# Editing a minibinder against a recombinase

The target is a recombinase from Gammaproteobacteria, possibly just one domain of it.

Target sequence: MNKADKARFDALTDQGCIVCRLVLSVWTPPDIHHLRSGVGMGQRSGHERTIPLCHTHHQGQWGIHAMGTRAWEAHFGYSEERLLTITNALLRGEQCEA

Starting binder: SEEEEVQKKYDKLQEKVHKFIKQKTKFKRSLASGHGNGAKHRKEMEKLERMKKKLRKEYQEVMREIMKLKRRRRRRFFFFRD

The predicted pose of the binder on its target:
């Protein structure tokens, strides 16, 4: 993993799960989730298309992998793309409405 | 065990959080539709804010129990059953 990718992932970890942050304003230890939308069969998105999700919201019972992308987005009221936009804005120090 | 009891508290909290998320998502859709009135929307927003504060407090309490167990037992605690 190169320096730029490590720096991004460290910053995402410091940010915490984007769902827990937006819903409860709490920090929860995250995994790094590569966006599933816009990805062809057998591919995954690049390191810049990542968001921080805790286990519960990543692979756990309420996670995007367990629920499936469309059901998950409907449940939370956010698309993956919207969450990526918010995540990146927070990394730049910009204020974003939840 | 203590660990199992704390895990059960965490799971129950997550059920409450996701019920709250459903309500929040429904409210956001109501705002986007342009139907309803400002007084009703303000009341619902205040209710959701009170629910959020209560859930955040419960989350913090469960997290304190988890950290206390980790210190005493020097174990990795799992939040991630299933």
């Amino acid at each position: 993993m190169n320096k730029a990718d490590k720096a991004r992932f460290d910053a995402l970890t410091d940010q915490g799960c984007i769902v827990c942050r937006l819903v409860l304003s709490v920090w929860t230890p995250p995994d790094i989730h590569h966006l599933r939308s816009g990805v062809g069969m057998g591919q995954r998105s690049g390191h810049e298309r990542t968001i921080p999700l805790c286990h519960t919201h990543h692979q756990g019972q309420w996670g995007i992998h367990a629920m499936g992308t469309r059901a998950w987005e409907a449940h939370f009221g956010y698309s993956e793309e919207r969450l990526l936009t918010i995540t990146n804005a927070l990394l730049r120090g910009e204020q974003c409405e939840a | 065990s203590e660990e199992e009891e704390v895990q059960k508290k965490y799971d129950k909290l997550q059920e409450k959080v996701h019920k709250f998320i459903k309500q929040k998502t429904k409210f956001k859709r109501s705002l986007a539709s342009g139907h309803g009135n400002g007084a009703k929307h303000r009341k619902e927003m205040e209710k959701l804010e009170r629910m959020k504060k209560k859930l955040r407090k419960e989350y913090q309490e469960v997290m304190r129990e988890i950290m206390k167990l980790k210190r005493r037992r020097r174990r990795r605690f799992f939040f991630f059953r299933d």

Nothing here is measured in a lab: every structure and outcome is a computed prediction.

## Round 1: R56→F

Q: How should the binder's R56→F variant rank against the reference, the best design so far?

A: Below it in predicted binding. In the binder's second helix, phenylalanine rests on target V26, just as arginine does. Binder Y59 loses its hydrogen bond to target T28. A rigid ring may fit this spot less well than a flexible, charged side chain.

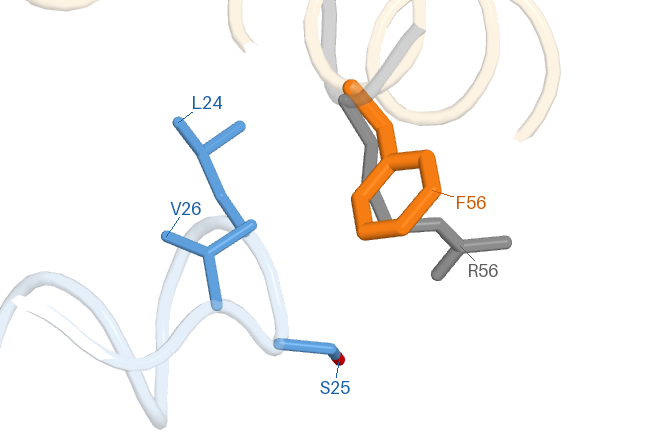
R56→F near target L24, S25 and V26, with the old side chain gray, the new one orange and target residues blue. The close-ups each come from a single predicted structure, whose polar contacts are dashed; the description keeps to bonds found in a majority of the models.

## Round 2: K24→H and K52→E

Q: Verdict on K24→H with K52→E?

A: Predicted to be detrimental. K24, in the first helix, hydrogen-bonds to the backbone of target L22, while histidine makes no lasting contact. In the second helix, E52 still lies against target L24 but lacks lysine's hydrogen bond to target S25. Binder Y59 also loses its bond. Either missing lysine could be responsible.

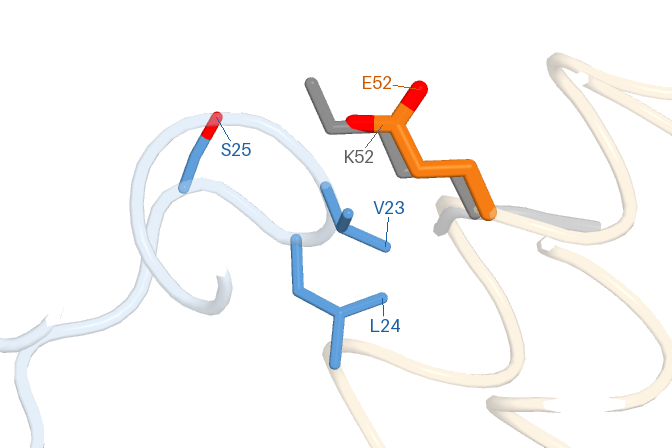
K52→E beside target V23, L24 and S25.

## Round 3: Q14→F and E15→A

Q: I'm worried Q14→F with E15→A might wreck binding. Should I be?

A: Yes, binding is predicted to worsen. On the first helix, F14 keeps glutamine's contact with target T56 and adds target H57, while A15 gives up glutamate's faint touch on target Q61 and W62. An aromatic ring may suit this polar patch poorly, but the two replacements can't be separated.

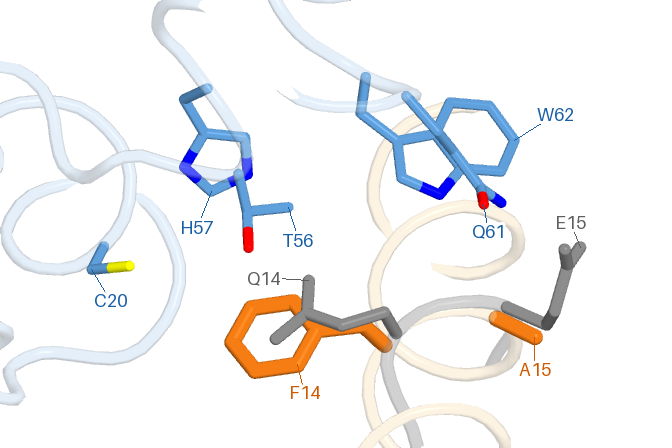
Q14→F and E15→A with target C20, T56, H57, Q61 and W62.

## Round 4: E15→D

Q: Does the E15→D variant retain less affinity than the reference?

A: No, it is predicted to retain about the same. The shorter aspartate keeps the charge and still grazes target W62, though no longer Q61. So light a contact probably contributes little, and E15 stays.

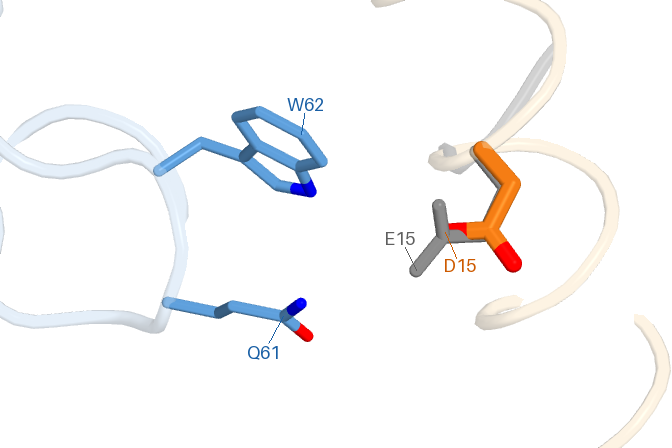
E15→D near target Q61 and W62.

## Round 5: R29→F

Q: Where should the R29→F variant rank?

A: Level with the reference, by prediction. R29, on the first helix, donates a hydrogen bond to the backbone of target A74. Phenylalanine cannot, and finds no stable contact instead, so that bond appears dispensable.

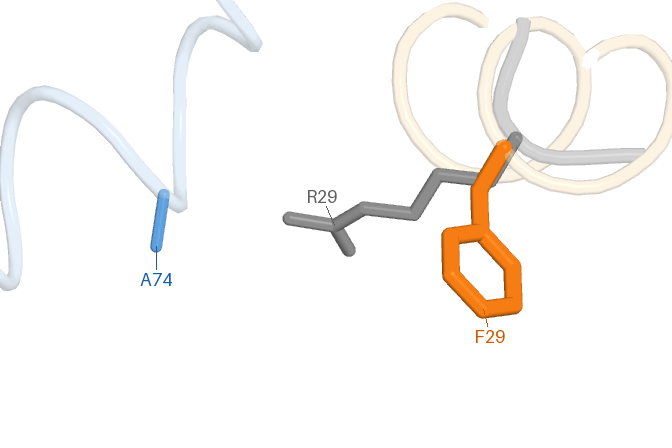
R29→F near target A74.

## Round 6: Y10→L and Q14→N

Q: Verdict on Y10→L with Q14→N?

A: Neutral in the prediction. Leucine drops tyrosine's hydrogen bond to target T56, and the shorter N14 only brushes target T56 and W62. Binder Y59 loses its hold on target V26 and T28 too. This stretch of the first helix seems forgiving, and losing Y59's bond evidently need not hurt.

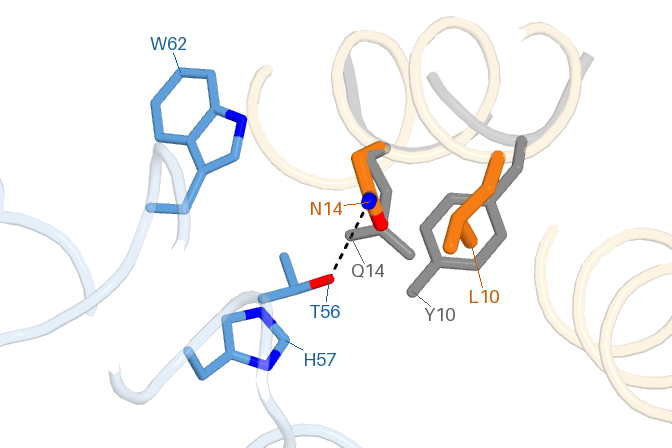
Y10→L and Q14→N with target T56, H57 and W62.

## Round 7: L55→G

Q: Should I worry that L55→G will damage binding?

A: Yes, it is expected to weaken. L55 sits against target L24, which glycine hardly reaches, and binder Y59's hydrogen bond goes again. Glycine also favors helices poorly, so the cost may come from a looser second helix as well as the missing side chain.

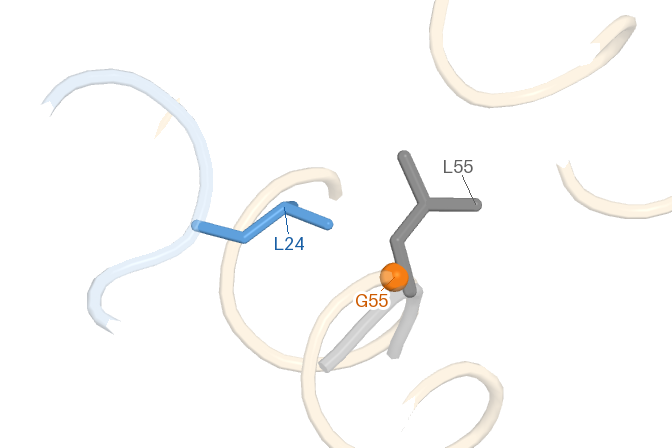
L55→G beside target L24.

## Round 8: D82→Q

Q: Does the D82→Q variant give up any affinity?

A: No, its predicted affinity is about the same. D82, at the tip of the binder's tail, has no settled partner on the target. Glutamine skims target H55 and G60, apparently too lightly to matter.

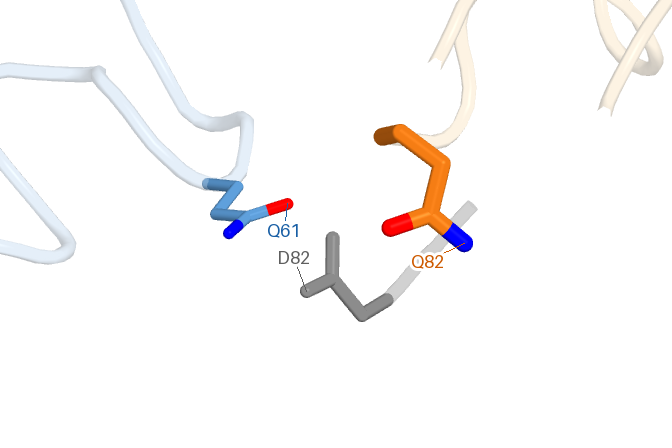
D82→Q near target Q61, with the old binder laid onto the new pose.

## Round 9: F80→Y

Q: How should F80→Y rank against the reference?

A: About level in predicted binding. In the tail, F80 leans on target H55, whereas tyrosine makes only glancing contact. The added hydroxyl finds no hydrogen bond on the target, and the looser fit has no evident cost.

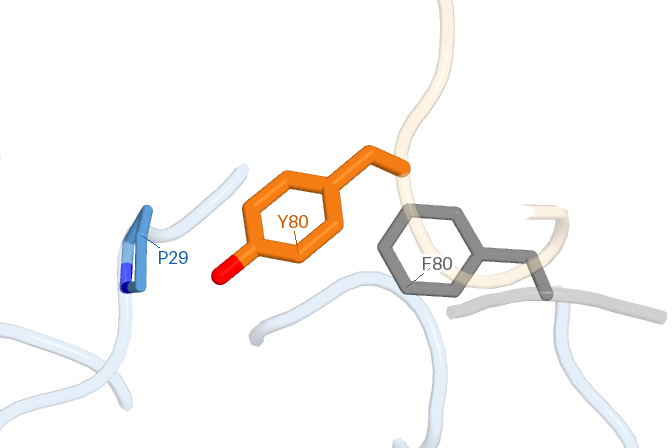
F80→Y near target P29, with the old binder laid onto the new pose.

## Round 10: L55→V and F80→L

Q: Verdict on L55→V with F80→L?

A: Predicted to be neutral. Valine preserves the hydrophobic contact with target L24, and L80 trades target H55 for P29. Binder Q14 and E15 gain contact with target W62, and binder F20 with target L24, to no net benefit. Smaller nonpolar side chains seem adequate at both positions.

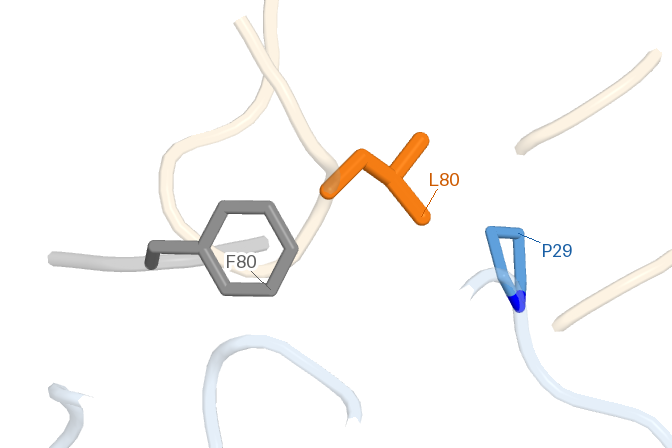
F80→L near target P29, with the old binder laid onto the new pose.

## Round 11: N37→S

Q: Is there reason to fear N37→S will spoil binding?

A: No, it is predicted to leave binding alone. Position 37 lies in the loop between the binder's helices, where neither residue engages the target. Binder R56 gains a hydrogen bond to the backbone of target S25, but that appears in both level and weaker variants.

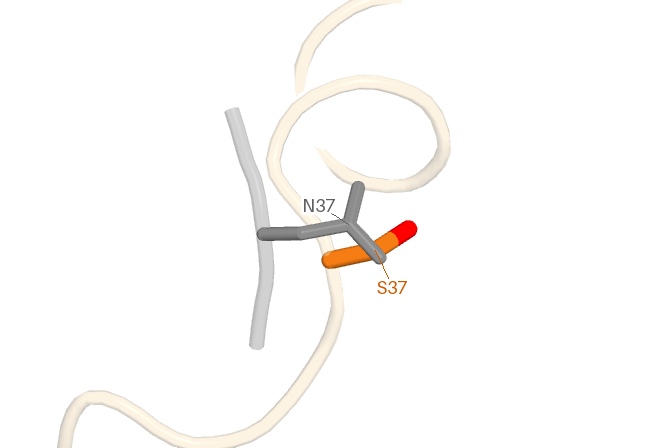
N37→S, with no target residue close enough to draw.

## Round 12: F20→V and I21→W

Q: Does the variant with F20→V and I21→W retain less affinity?

A: Yes, far less by prediction. On the first helix, V20 loses phenylalanine's contact with target V23. I21 nestles among target V23, H75 and F76; tryptophan keeps V23 and F76 but reaches Y78 instead of H75.

Despite new contacts elsewhere, the hydrogen bonds from binder Y10, K24 and T25 to target T56, L22 and H75, respectively, disappear. The large ring plausibly levers the helix out of place, though the loss of F20 could share the blame.

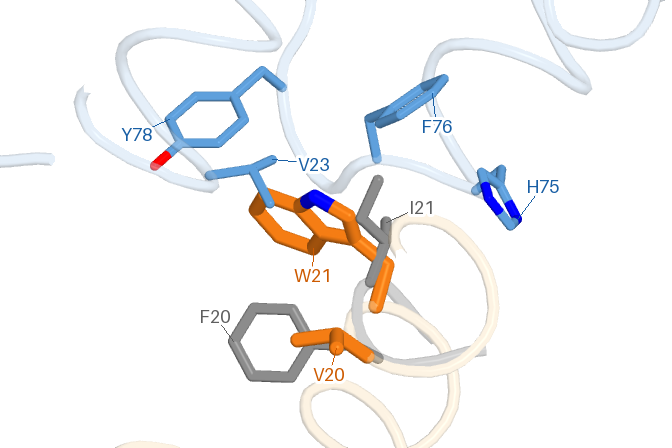
F20→V and I21→W with target V23, H75, F76 and Y78.

## Round 13: H18→F

Q: Where should the H18→F variant rank?

A: Below the reference in predicted binding. On the first helix, H18 hydrogen-bonds to target H57 and H75 while nestling against W62, H75 and F76. Phenylalanine touches target W62, M67 and H75 but has no ring nitrogens to form those bonds. The site seems to want a ring that is also polar.

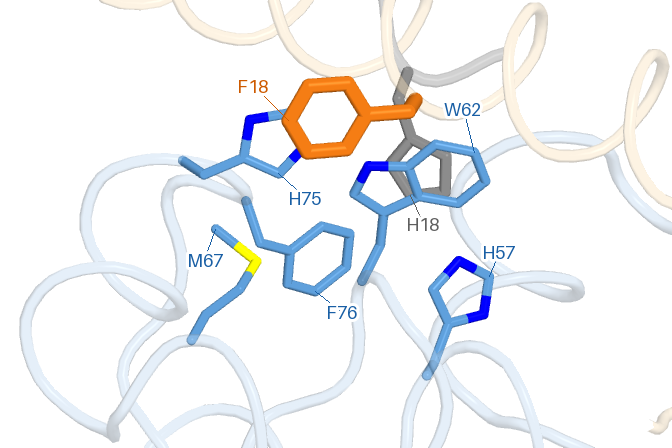
H18→F among target H57, W62, M67, H75 and F76.

## Round 14: Y10→R

Q: Verdict on Y10→R?

A: Neutral, as modelled. Arginine fails to replace tyrosine's hydrogen bond to target T56, and binder Q14 slips off T56 too. As in round 6, Y10's bond looks optional. The starting design remains the reference.

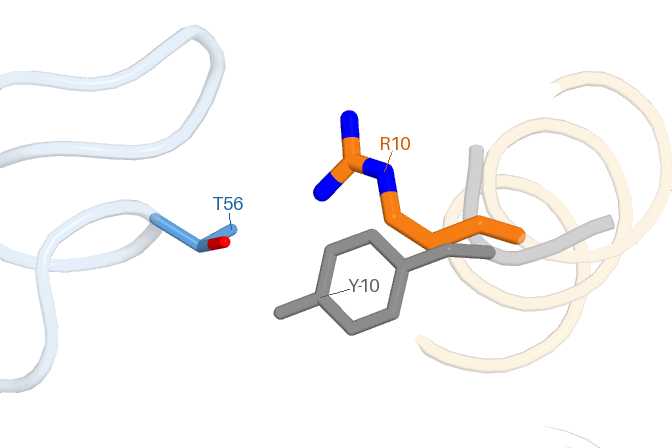
Y10→R near target T56.

## Round 15: Y59→F and D82→N

Q: I'm worried Y59→F with D82→N might wreck binding. Should I be?

A: No, the pair is predicted to enhance it. Without the hydroxyl, position 59 loses its hydrogen bond to target T28, but the ring now lies across target L24, V26 and T28. In the tail, N82 forms a backbone-to-backbone hydrogen bond with target Q61, where D82 has no steady contact.

Broader nonpolar packing and a better-seated tail are both plausible causes, and neither replacement is tested alone. Both carry forward into the new reference.

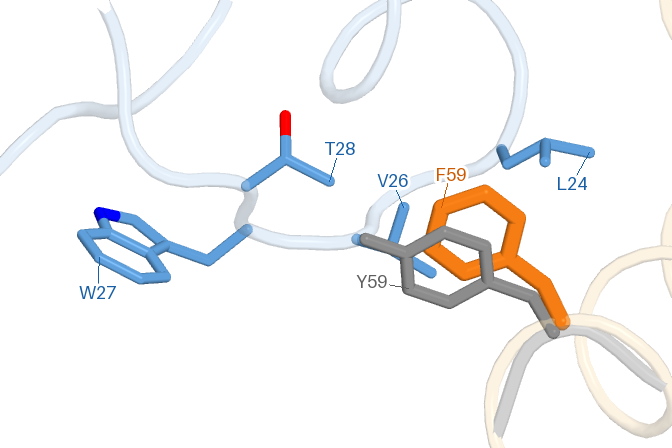
Y59→F against target L24, V26, W27 and T28.

## Round 16: K24→M and L55→Q

Q: Does adding K24→M and L55→Q cost affinity?

A: No, predicted affinity holds about steady. M24 loses the hydrogen bond to target L22 and merely brushes L22 and V23, while binder K28 gains a bond to the backbone of target F76, perhaps compensating. L55 only grazes target L24 in this reference, and glutamine does likewise. Neither replacement is kept.

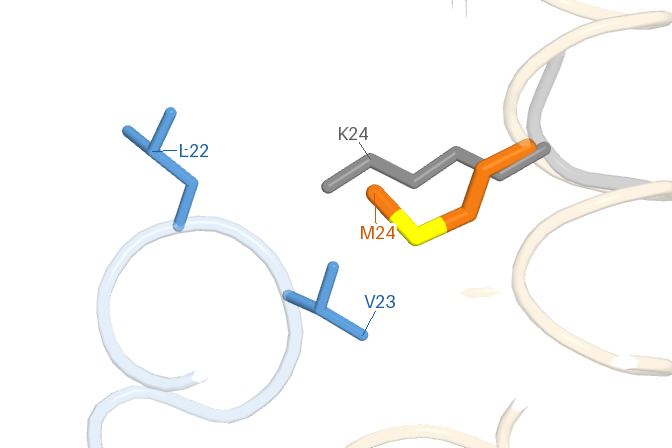
K24→M near target L22 and V23.

## Round 17: I21→V

Q: How should the I21→V variant rank?

A: Above the reference in predicted binding. Valine is one carbon smaller yet touches the same target residues, V23, H75 and F76. Binder H18 shifts its packing from target H75 to H57, and the backbone of binder N82 gains a hydrogen bond to target T56. Less bulk may let the helix settle more comfortably. V21 joins the reference.

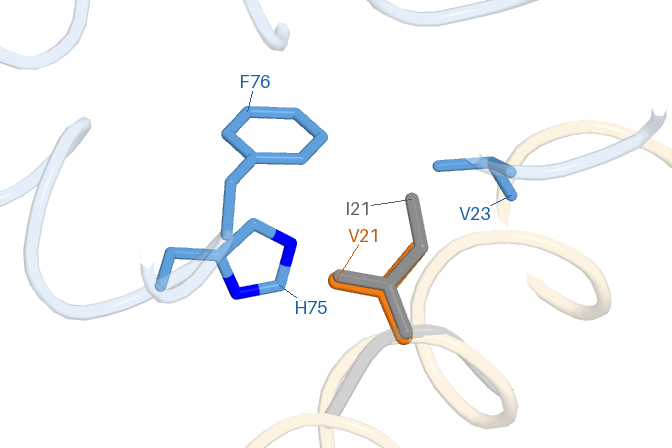
I21→V among target V23, H75 and F76.

## Round 18: G38→A

Q: Verdict on G38→A?

A: Predicted to be neutral. Position 38 is in the binder's second helix, away from the target. Alanine generally stabilizes helices better than glycine, but no binding benefit shows here.

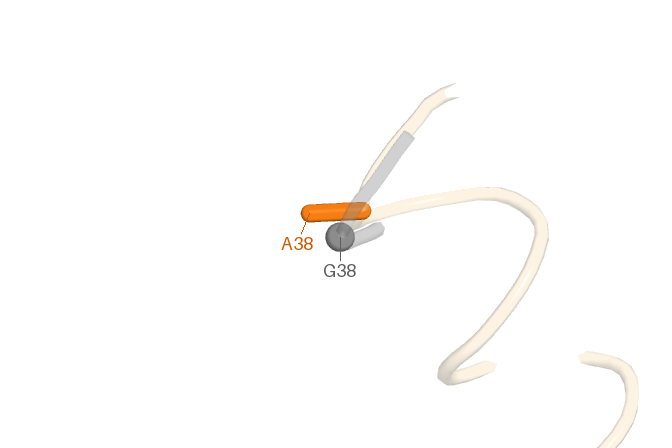
G38→A, with no target residue close enough to draw.

## Round 19: K22→D and L55→Y

Q: Should I worry about K22→D with L55→Y?

A: No, predicted binding barely moves. K22, on the first helix, lies along target H75, which the short aspartate scarcely reaches. Y55 just skims target L24, as leucine does, and binder R56 gains a hydrogen bond to that residue's backbone. Both positions look tolerant, and the reference stands.

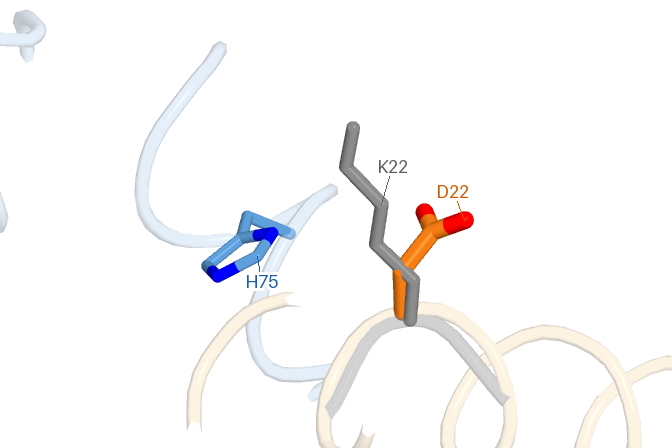
K22→D near target H75.

## What this target wants

The best design comes from round 17 and carries I21→V, Y59→F and D82→N. It is predicted to bind better than the start, with a confidently modelled interface.

Final binder: SEEEEVQKKYDKLQEKVHKFVKQKTKFKRSLASGHGNGAKHRKEMEKLERMKKKLRKEFQEVMREIMKLKRRRRRRFFFFRN

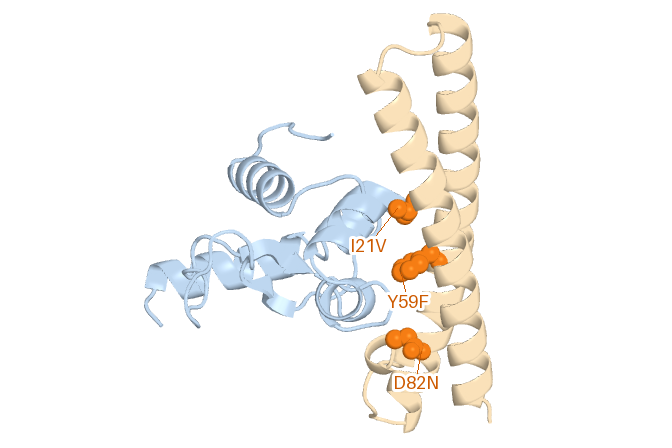
The final complex, with the target pale blue, the binder pale orange and side chains that differ from the start as orange spheres.

On the binder's first helix, the predictions favor histidine at 18, bonding to target H57 and H75, and a compact hydrophobic residue at 21, against target V23, H75 and F76. Valine beats isoleucine there. Alongside, binder F20 covers target V23, and binder T25 bonds to the backbone of target H75 and F76.

On the second helix, they favor keeping K52 and R56 along target L24, S25 and V26. They also favor phenylalanine at 59 on that loop, paired with an asparagine at 82 whose backbone bonds to the target.

Binder positions 10, 29 and 80 look flexible, as does 55, short of glycine. The predictions argue against phenylalanine at 18 or 56, and against the pairs K24→H with K52→E, Q14→F with E15→A and, above all, F20→V with I21→W.